Biochemist: The target is a bacterial cupin type-1 domain-containing protein: MTGELIIETFEAVAWKDFPHAPGVQYVDVEGSIFSPGPFLARVRFGAGMETRPHAHKAPFVDRNTVISGTLHVGIGDTFDRSKGVAVHAGGVVAIPPGMPHFAWSDEETVVHVHGEGPWISNA

The starting nanobody, numbered sequentially along its chain, is: QVQLVESGGGLVQPGGSLRLSCAASGFTSSPIIMGWYRQAPGKQRELVARFIFDGNTDYADSVKGRFTISGDNAKNTVYLQMNSLKPEDTAVYYCNALALRRGYLFESDDYWGQGTQVTVSS

This is the structural model for those sequences.
């Protein structure tokens, strides 16, 4: 357990762009989305973002808290908008390791992602 | 064809220094993580250091303070400066690169170099 005090107000956000995923940006609050260990990141998804169905390797639990906008999340191996659940601001989703899922946003959507990393490259 | 080319290995005395380089070519999308692993005879391959495209780095505990990884994103090249070398650092050092598939956050491919020998001996 790190035990370090972290205070982040987001008064000025130094967004980093995801490589090869236009319209996706992030800032690391704790740790790194690419590294092992505890992490917390704020992630901005542009309008029209979607993921292909994927699953994360154990023991990672994919925890998202929606800060603004709406994150649509579906479970399964096939992208199918009719199976999505809208997670509005204030909502949370925690996806177990090994569970195939997909997501999309129809408007700019900001989330906090947190857990034991890595988040990216854990597929 | 994707290629990772390591250089800079060799024989050095304890306490000495070496600088390894790994140049990546043939990628459709630039690697997001490049790094070094090592494998000594009879041992499992272990992480040494990783350089993430955003400037963040990871190190194995056994090399912290002695090794420094750095990258040149414009050249798709990563460097490992190895100082205060010890006999236990003797191993084949492998370059590794992780590249995201274009347009996807979670689909990636791993690539490995052929390795370069580092020997620390009196």
């Amino acid at each position: 357990m790190t035990g370090e005090l972290i205070i982040e107000t987001f008064e000025a956000v130094a967004w980093k762009d995801f490589p090869h995923a236009p319209g996706v940006q992030y800032v690391d609050v704790e740790g790194s989305i690419f590294s092992p260990g505890p992490f917390l990141a704020r992630v901005r998804f542009g309008a029209g973002m979607e993921t292909r169905p994927h699953a994360h390797k154990a023991p990672f639990v994919d925890r998202n808290t929606v800060i603004s906008g709406t994150l649509h999340v579906g479970i399964g191996d096939t992208f199918d908008r009719s199976k999505g659940v809208a997670v509005h601001a204030g909502g949370v989703v925690a996806i177990p390791p090994g569970m195939p899922h997909f997501a999309w946003s129809d408007e700019e959507t900001v989330v906090h992602v947190h857990g034991e990393g890595p988040w990216i490259s854990n597929a | 064809q994707v290629q990772l080319v390591e250089s800079g290995g060799g024989l050095v005395q304890p306490g000495g220094s070496l600088r390894l380089s790994c140049a990546a070519s043939g990628f459709t999308s630039s690697p997001i993580i490049m790094g070094w692993y090592r494998q000594a005879p009879g041992k499992q391959r272990e992480l040494v250091a990783r350089f993430i495209f955003d400037g963040n780095t990871d190190y194995a505990d056994s090399v912290k303070g002695r090794f420094t990884i750095s990258g040149d994103n414009a050249k798709n090249t990563v460097y490992l400066q190895m100082n205060s070398l010890k006999p236990e650092d003797t191993a084949v050092y492998y370059c590794n690169a992780l590249a995201l598939r274009r347009g996807y956050l979670f689909e990636s491919d791993d690539y490995w170099g052929q390795g370069t020998q580092v020997t620390v001996s009196s």

Structural biologist: Every structure and effect on binding here is a computed estimate, presumably reasonable but not measured.

Biochemist: What does the first trial, Phe106→Tyr in the binder's CDR3, do?

Structural biologist: Predicted affinity falls against the starting design, our reference. Phe106 nestles against target His54, His56, Trp119 and Ile120. The tyrosine variant cannot be placed reliably, but its hydroxyl may be hard to accommodate there.

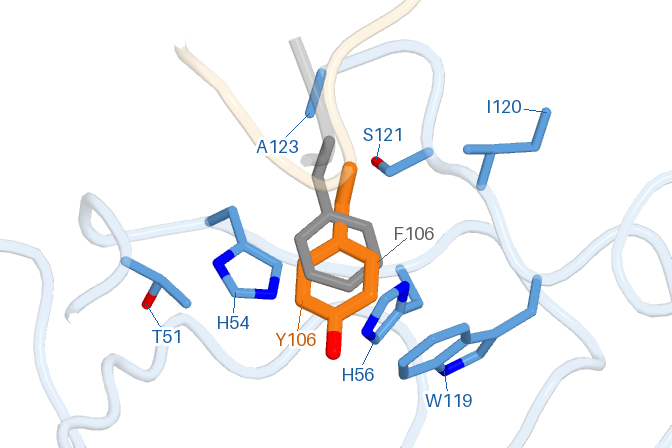
Phe106→Tyr, with the old side chain gray, the new one orange, and target residues including His54, His56 and Trp119 blue. The close-ups each come from a single predicted structure, whose polar contacts are dashed; a bond that most other predictions lack is treated as absent in the text.

Biochemist: And Phe53→Met in CDR2?

Structural biologist: It lowers predicted affinity. Phe53 lies against target Pro19 and Phe34. Methionine's placement is uncertain, though a flexible chain may match those rings less well.

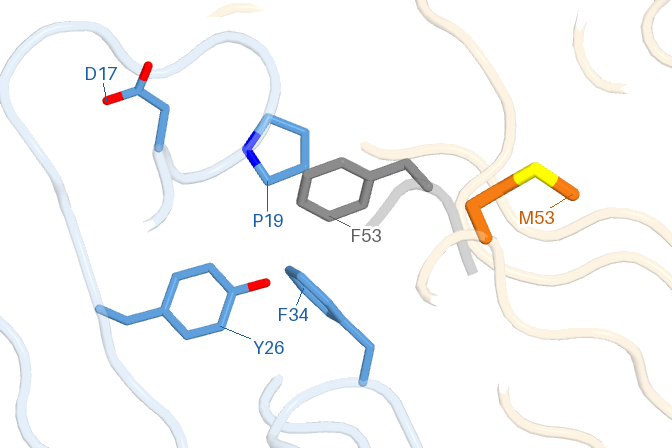
Phe53→Met beside target Pro19, Tyr26 and Phe34.

Biochemist: What about Glu107→Ser in CDR3?

Structural biologist: Predicted affinity drops. Glu107 rests against target Arg52 and forms a salt bridge with it. No dependable pose emerges for serine, which lacks the charge for that pairing.

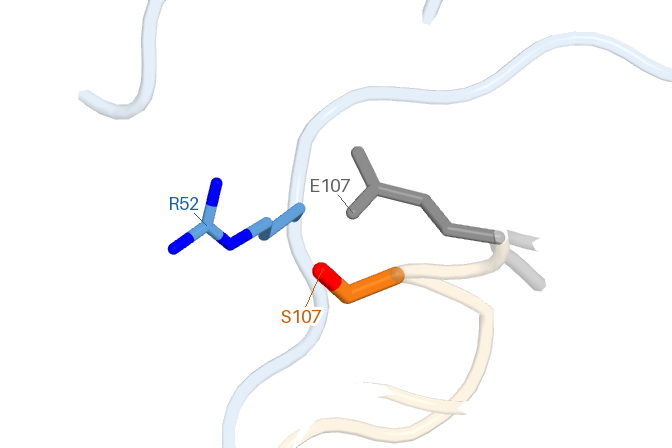
Glu107→Ser with target Arg52.

Biochemist: How does Ser29→Leu in CDR1 fare?

Structural biologist: Predicted affinity is about the same, so serine stays. Both residues contact target His20, and the extra hydrophobic bulk seems to add little.

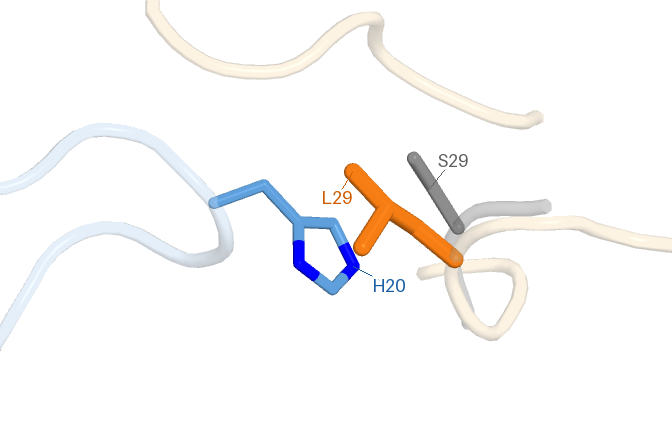
Ser29→Leu with target His20.

Biochemist: What happens with Asn56→Phe in CDR2?

Structural biologist: Predicted affinity falls. Binder Asn56 only grazes target Ser32. The variant's geometry is unresolved, but a nonpolar ring may suit this polar neighborhood poorly.

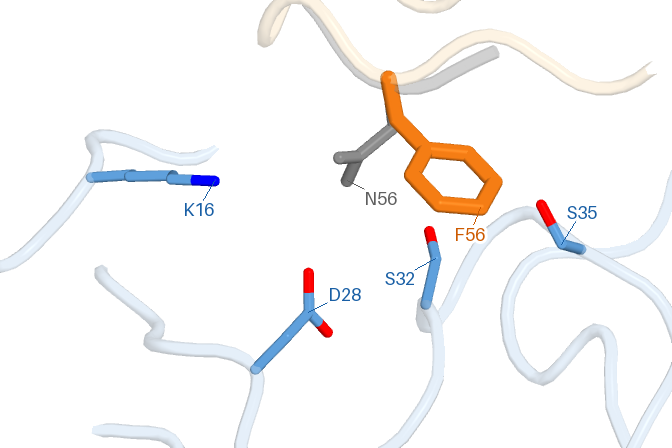
Asn56→Phe near target Lys16, Asp28 and Ser32.

Biochemist: And Asp54→Met in the same loop?

Structural biologist: Affinity is predicted to fall. Asp54 forms a salt bridge with target Lys16, while lying near the like-charged target Asp28. Methionine has no trustworthy placement; I infer that losing the bridge outweighs any relief from repulsion.

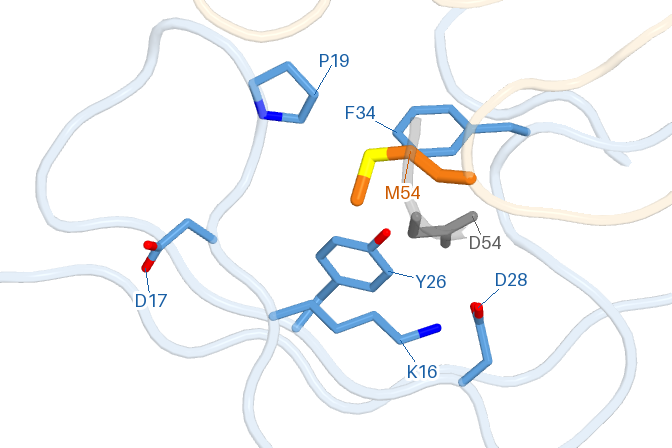
Asp54→Met among target Lys16, Tyr26 and Asp28.

Biochemist: What does Glu107→Tyr give?

Structural biologist: A fall in predicted affinity. Tyrosine can stack against arginine, but no convincing pose shows that replacing the salt bridge to target Arg52.

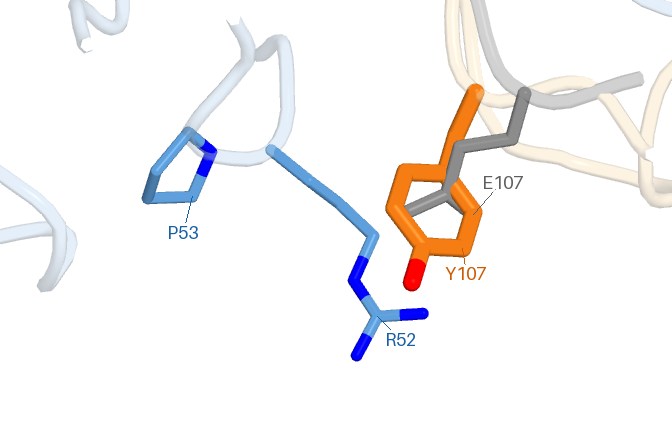
Glu107→Tyr beside target Arg52 and Pro53.

Biochemist: And Glu107→Ala?

Structural biologist: Predicted affinity falls again, with the binding geometry unclear. Serine, tyrosine and alanine differ in size and polarity but are all neutral, suggesting that the charge facing target Arg52 matters in this reference.

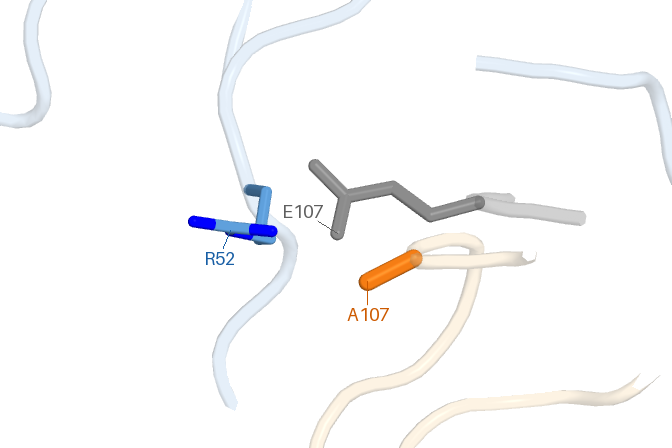
Glu107→Ala with target Arg52.

Biochemist: How about Leu105→Phe in CDR3?

Structural biologist: Predicted affinity holds roughly level, and leucine is retained. It contacts target Phe18 and Val24. Another hydrophobic residue may be acceptable there, although phenylalanine's own contacts remain uncertain.

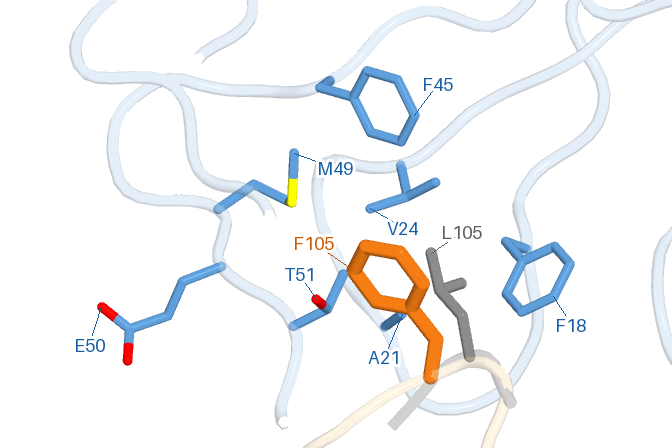
Leu105→Phe among target Phe18, Val24 and Phe45.

Biochemist: What comes of Phe53→Ser?

Structural biologist: Predicted affinity declines. The variant has no settled pose, but small, polar serine probably cannot cover target Pro19 and Phe34 as the ring does.

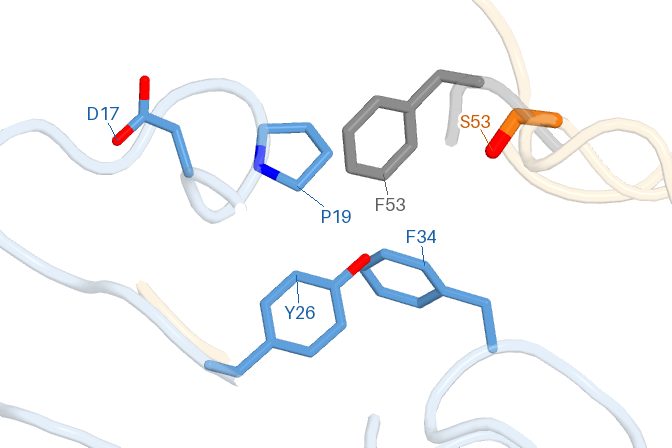
Phe53→Ser beside target Pro19, Tyr26 and Phe34.

Biochemist: The next trial combines Arg50→Lys, Ile52→Ala and Phe53→Leu in CDR2 with Leu98→Ser in CDR3. What happens?

Structural biologist: Together they lower predicted affinity. In the reference, Arg50 hydrogen-bonds to the backbone of target Phe34, Ile52 and Phe53 lean on that residue, and Leu98 brushes target Ser121. Thinner packing is plausible, but the new contacts are unknown and no single substitution can be blamed.

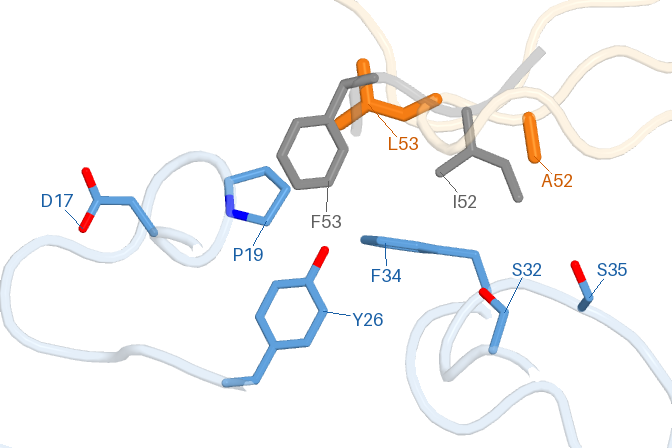
Phe53→Leu and Ile52→Ala near target Pro19, Phe34 and Ser35.

Biochemist: And Asn56→His?

Structural biologist: Predicted affinity rises, and this becomes the reference. Binder His56 sits against target Ser32, which asparagine hardly reaches. Since phenylalanine does worse here, the benefit may come from a smaller, polar ring that fills the space.

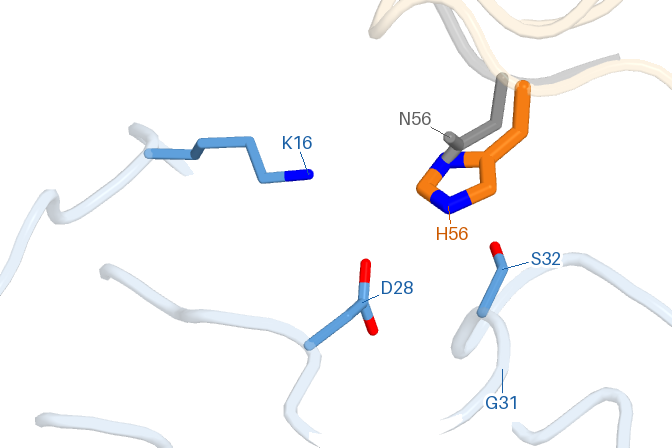
Asn56→His near target Lys16, Asp28 and Ser32.

Biochemist: On that background, what does Phe53→Tyr do?

Structural biologist: Predicted affinity falls sharply. In this reference Phe53 meets target Pro19, Tyr26 and Phe34. An added hydroxyl might crowd that site or be buried without a partner, but the variant's structure is too uncertain to tell.

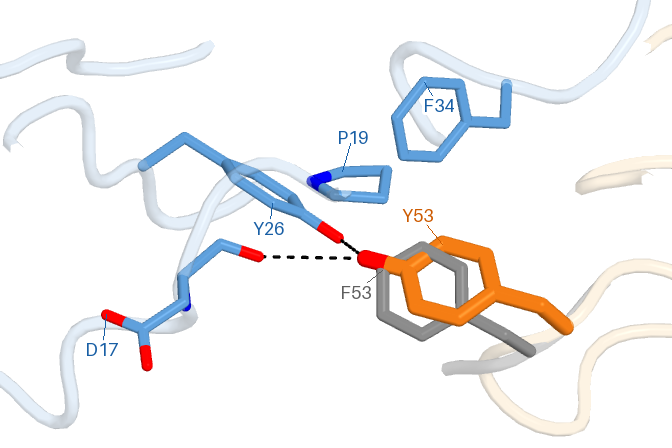
Phe53→Tyr beside target Pro19, Tyr26 and Phe34.

Biochemist: What about Ile32→Leu in CDR1 with Ile52→Phe, Phe53→Ser and Asp58→Tyr in CDR2?

Structural biologist: There is a large fall in predicted affinity. Ile32, Ile52 and Phe53 all contact target Phe34, while Asp58 hydrogen-bonds to target Ser35. No credible pose emerges once that cluster is altered. Phe53→Ser is unfavorable alone in the starting design, but its share here cannot be separated.

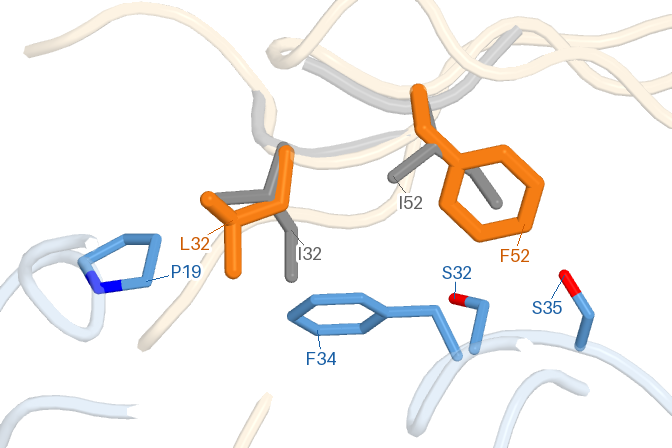
Ile52→Phe and Ile32→Leu, overlaid on the earlier design's pose, with target Pro19, Phe34 and Ser35.

Biochemist: How does Leu98→Glu fare?

Structural biologist: It raises predicted affinity and is carried forward alongside binder His56. Where leucine only skims target Ser121, glutamate hydrogen-bonds to it and to the backbone of target Asn122. Binder Arg50 and Ser108 also gain hydrogen bonds, to target Ser121 and Asn122 respectively. A hydrogen-bond acceptor seems to suit this polar stretch.

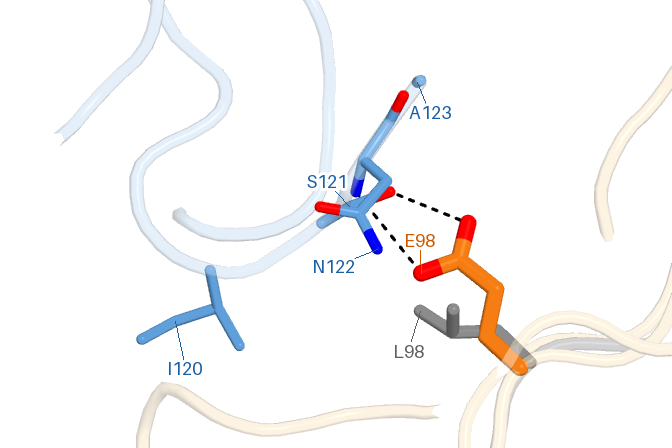
Leu98→Glu beside target Ile120, Ser121 and Asn122.

Biochemist: And Ser29→Asn and Ile32→Val in CDR1, with Arg102→Glu and Tyr104→Leu in CDR3?

Structural biologist: Predicted affinity rises, so all four join the reference. Asn29 keeps the contact with target His20, and Val32 those with target Pro19 and Phe34. Position 102 trades a glancing touch on target His20 for a backbone hydrogen bond to target Arg52. Whereas Tyr104 lies against that arginine, Leu104 pairs with it backbone to backbone and tucks against target Phe18, Met49 and Thr51.

Elsewhere, binder Asp54, His56 and Leu105 gain packing against target Lys16, Asp28 and Arg52 respectively. Binder Ser30 and Arg50 lose their hydrogen bonds to target His20 and Ser121, and Phe53 leaves target Tyr26. A better-seated CDR3 could explain the gain, but no substitution is isolated.

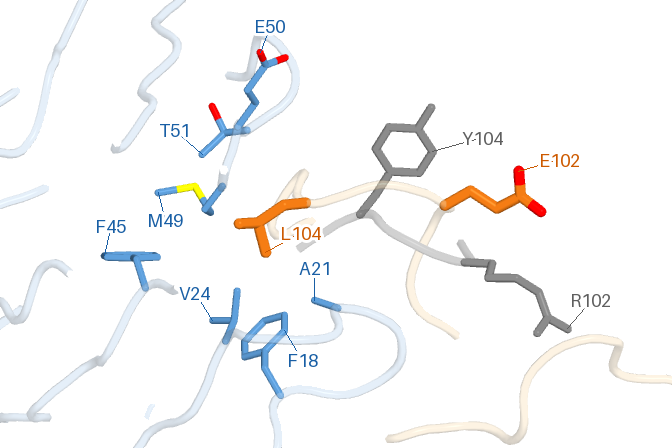
Tyr104→Leu and Arg102→Glu with target Phe18, Met49 and Thr51.

Biochemist: What does Ile33→Leu in CDR1 do?

Structural biologist: Predicted affinity drops steeply. Ile33 presses against target Phe34, which leucine scarcely reaches, so the branching pattern appears important. More distant contacts shift too: binder Leu100 gains target Phe18 as Leu104 loses it, and Glu102 loses its bond to target Arg52.

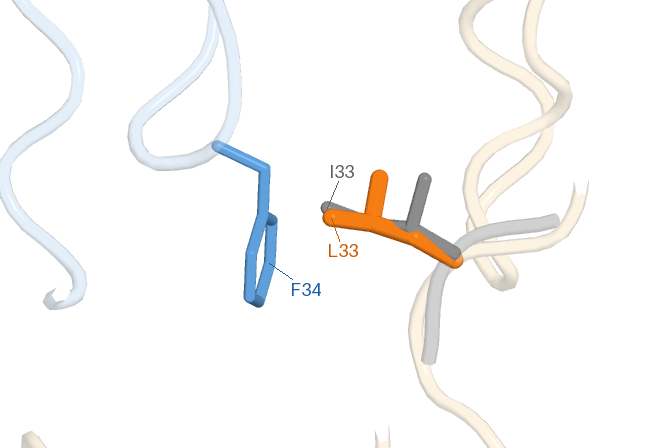
Ile33→Leu with target Phe34.

Biochemist: And Phe53→Val?

Structural biologist: Predicted affinity falls a long way. Valine loses target Phe34 and retains only a faint contact with target Pro19, probably because it is too short. Neighboring binder Asp54 also loses its packing against target Lys16 and its hydrogen bond to target Tyr26, though binder Ser30 regains its bond to target His20.

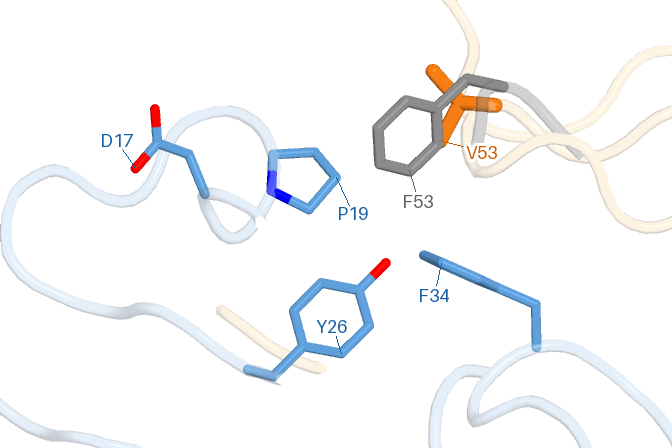
Phe53→Val beside target Pro19, Tyr26 and Phe34.

Biochemist: Which design comes out best overall?

Structural biologist: The one carrying Ser29→Asn, Ile32→Val, Asn56→His, Leu98→Glu, Arg102→Glu and Tyr104→Leu. Its predicted affinity is far above the start's, with moderate confidence in the modelled interface. Its sequence is: QVQLVESGGGLVQPGGSLRLSCAASGFTNSPVIMGWYRQAPGKQRELVARFIFDGHTDYADSVKGRFTISGDNAKNTVYLQMNSLKPEDTAVYYCNAEALREGLLFESDDYWGQGTQVTVSS

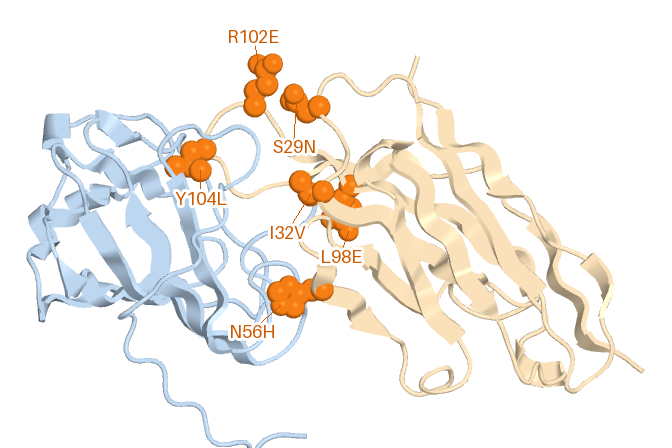
The whole final complex, with the target pale blue, the binder pale orange and side chains that differ from the start as orange spheres.

Biochemist: So what does this target want from a binder?

Structural biologist: The predictions favor closely fitted hydrophobic side chains around target Phe34, supplied by binder Val32, Ile33, Ile52 and Phe53. Phenylalanine at 53, which also covers target Pro19, outperforms every replacement tried. In CDR3, they favor Phe106 against target His54, His56, Trp119 and Ile120, with Leu104 reaching target Phe18 and Met49 in the best combination.

Around these patches they favor polar partners: binder Asp54 for target Lys16, and binder His56 for target Ser32. Acidic residues at binder positions 98 and 107 are also preferred where tested, although neither is among the final model's main contacts. There, binder Ser108 and Asp110 hydrogen-bond to the target's C-terminal stretch.

The predictions argue against adding hydroxyls to binder Phe53 or Phe106, shrinking Phe53, swapping Ile33 for leucine, putting phenylalanine at 56, or removing the charge at 54 or 107.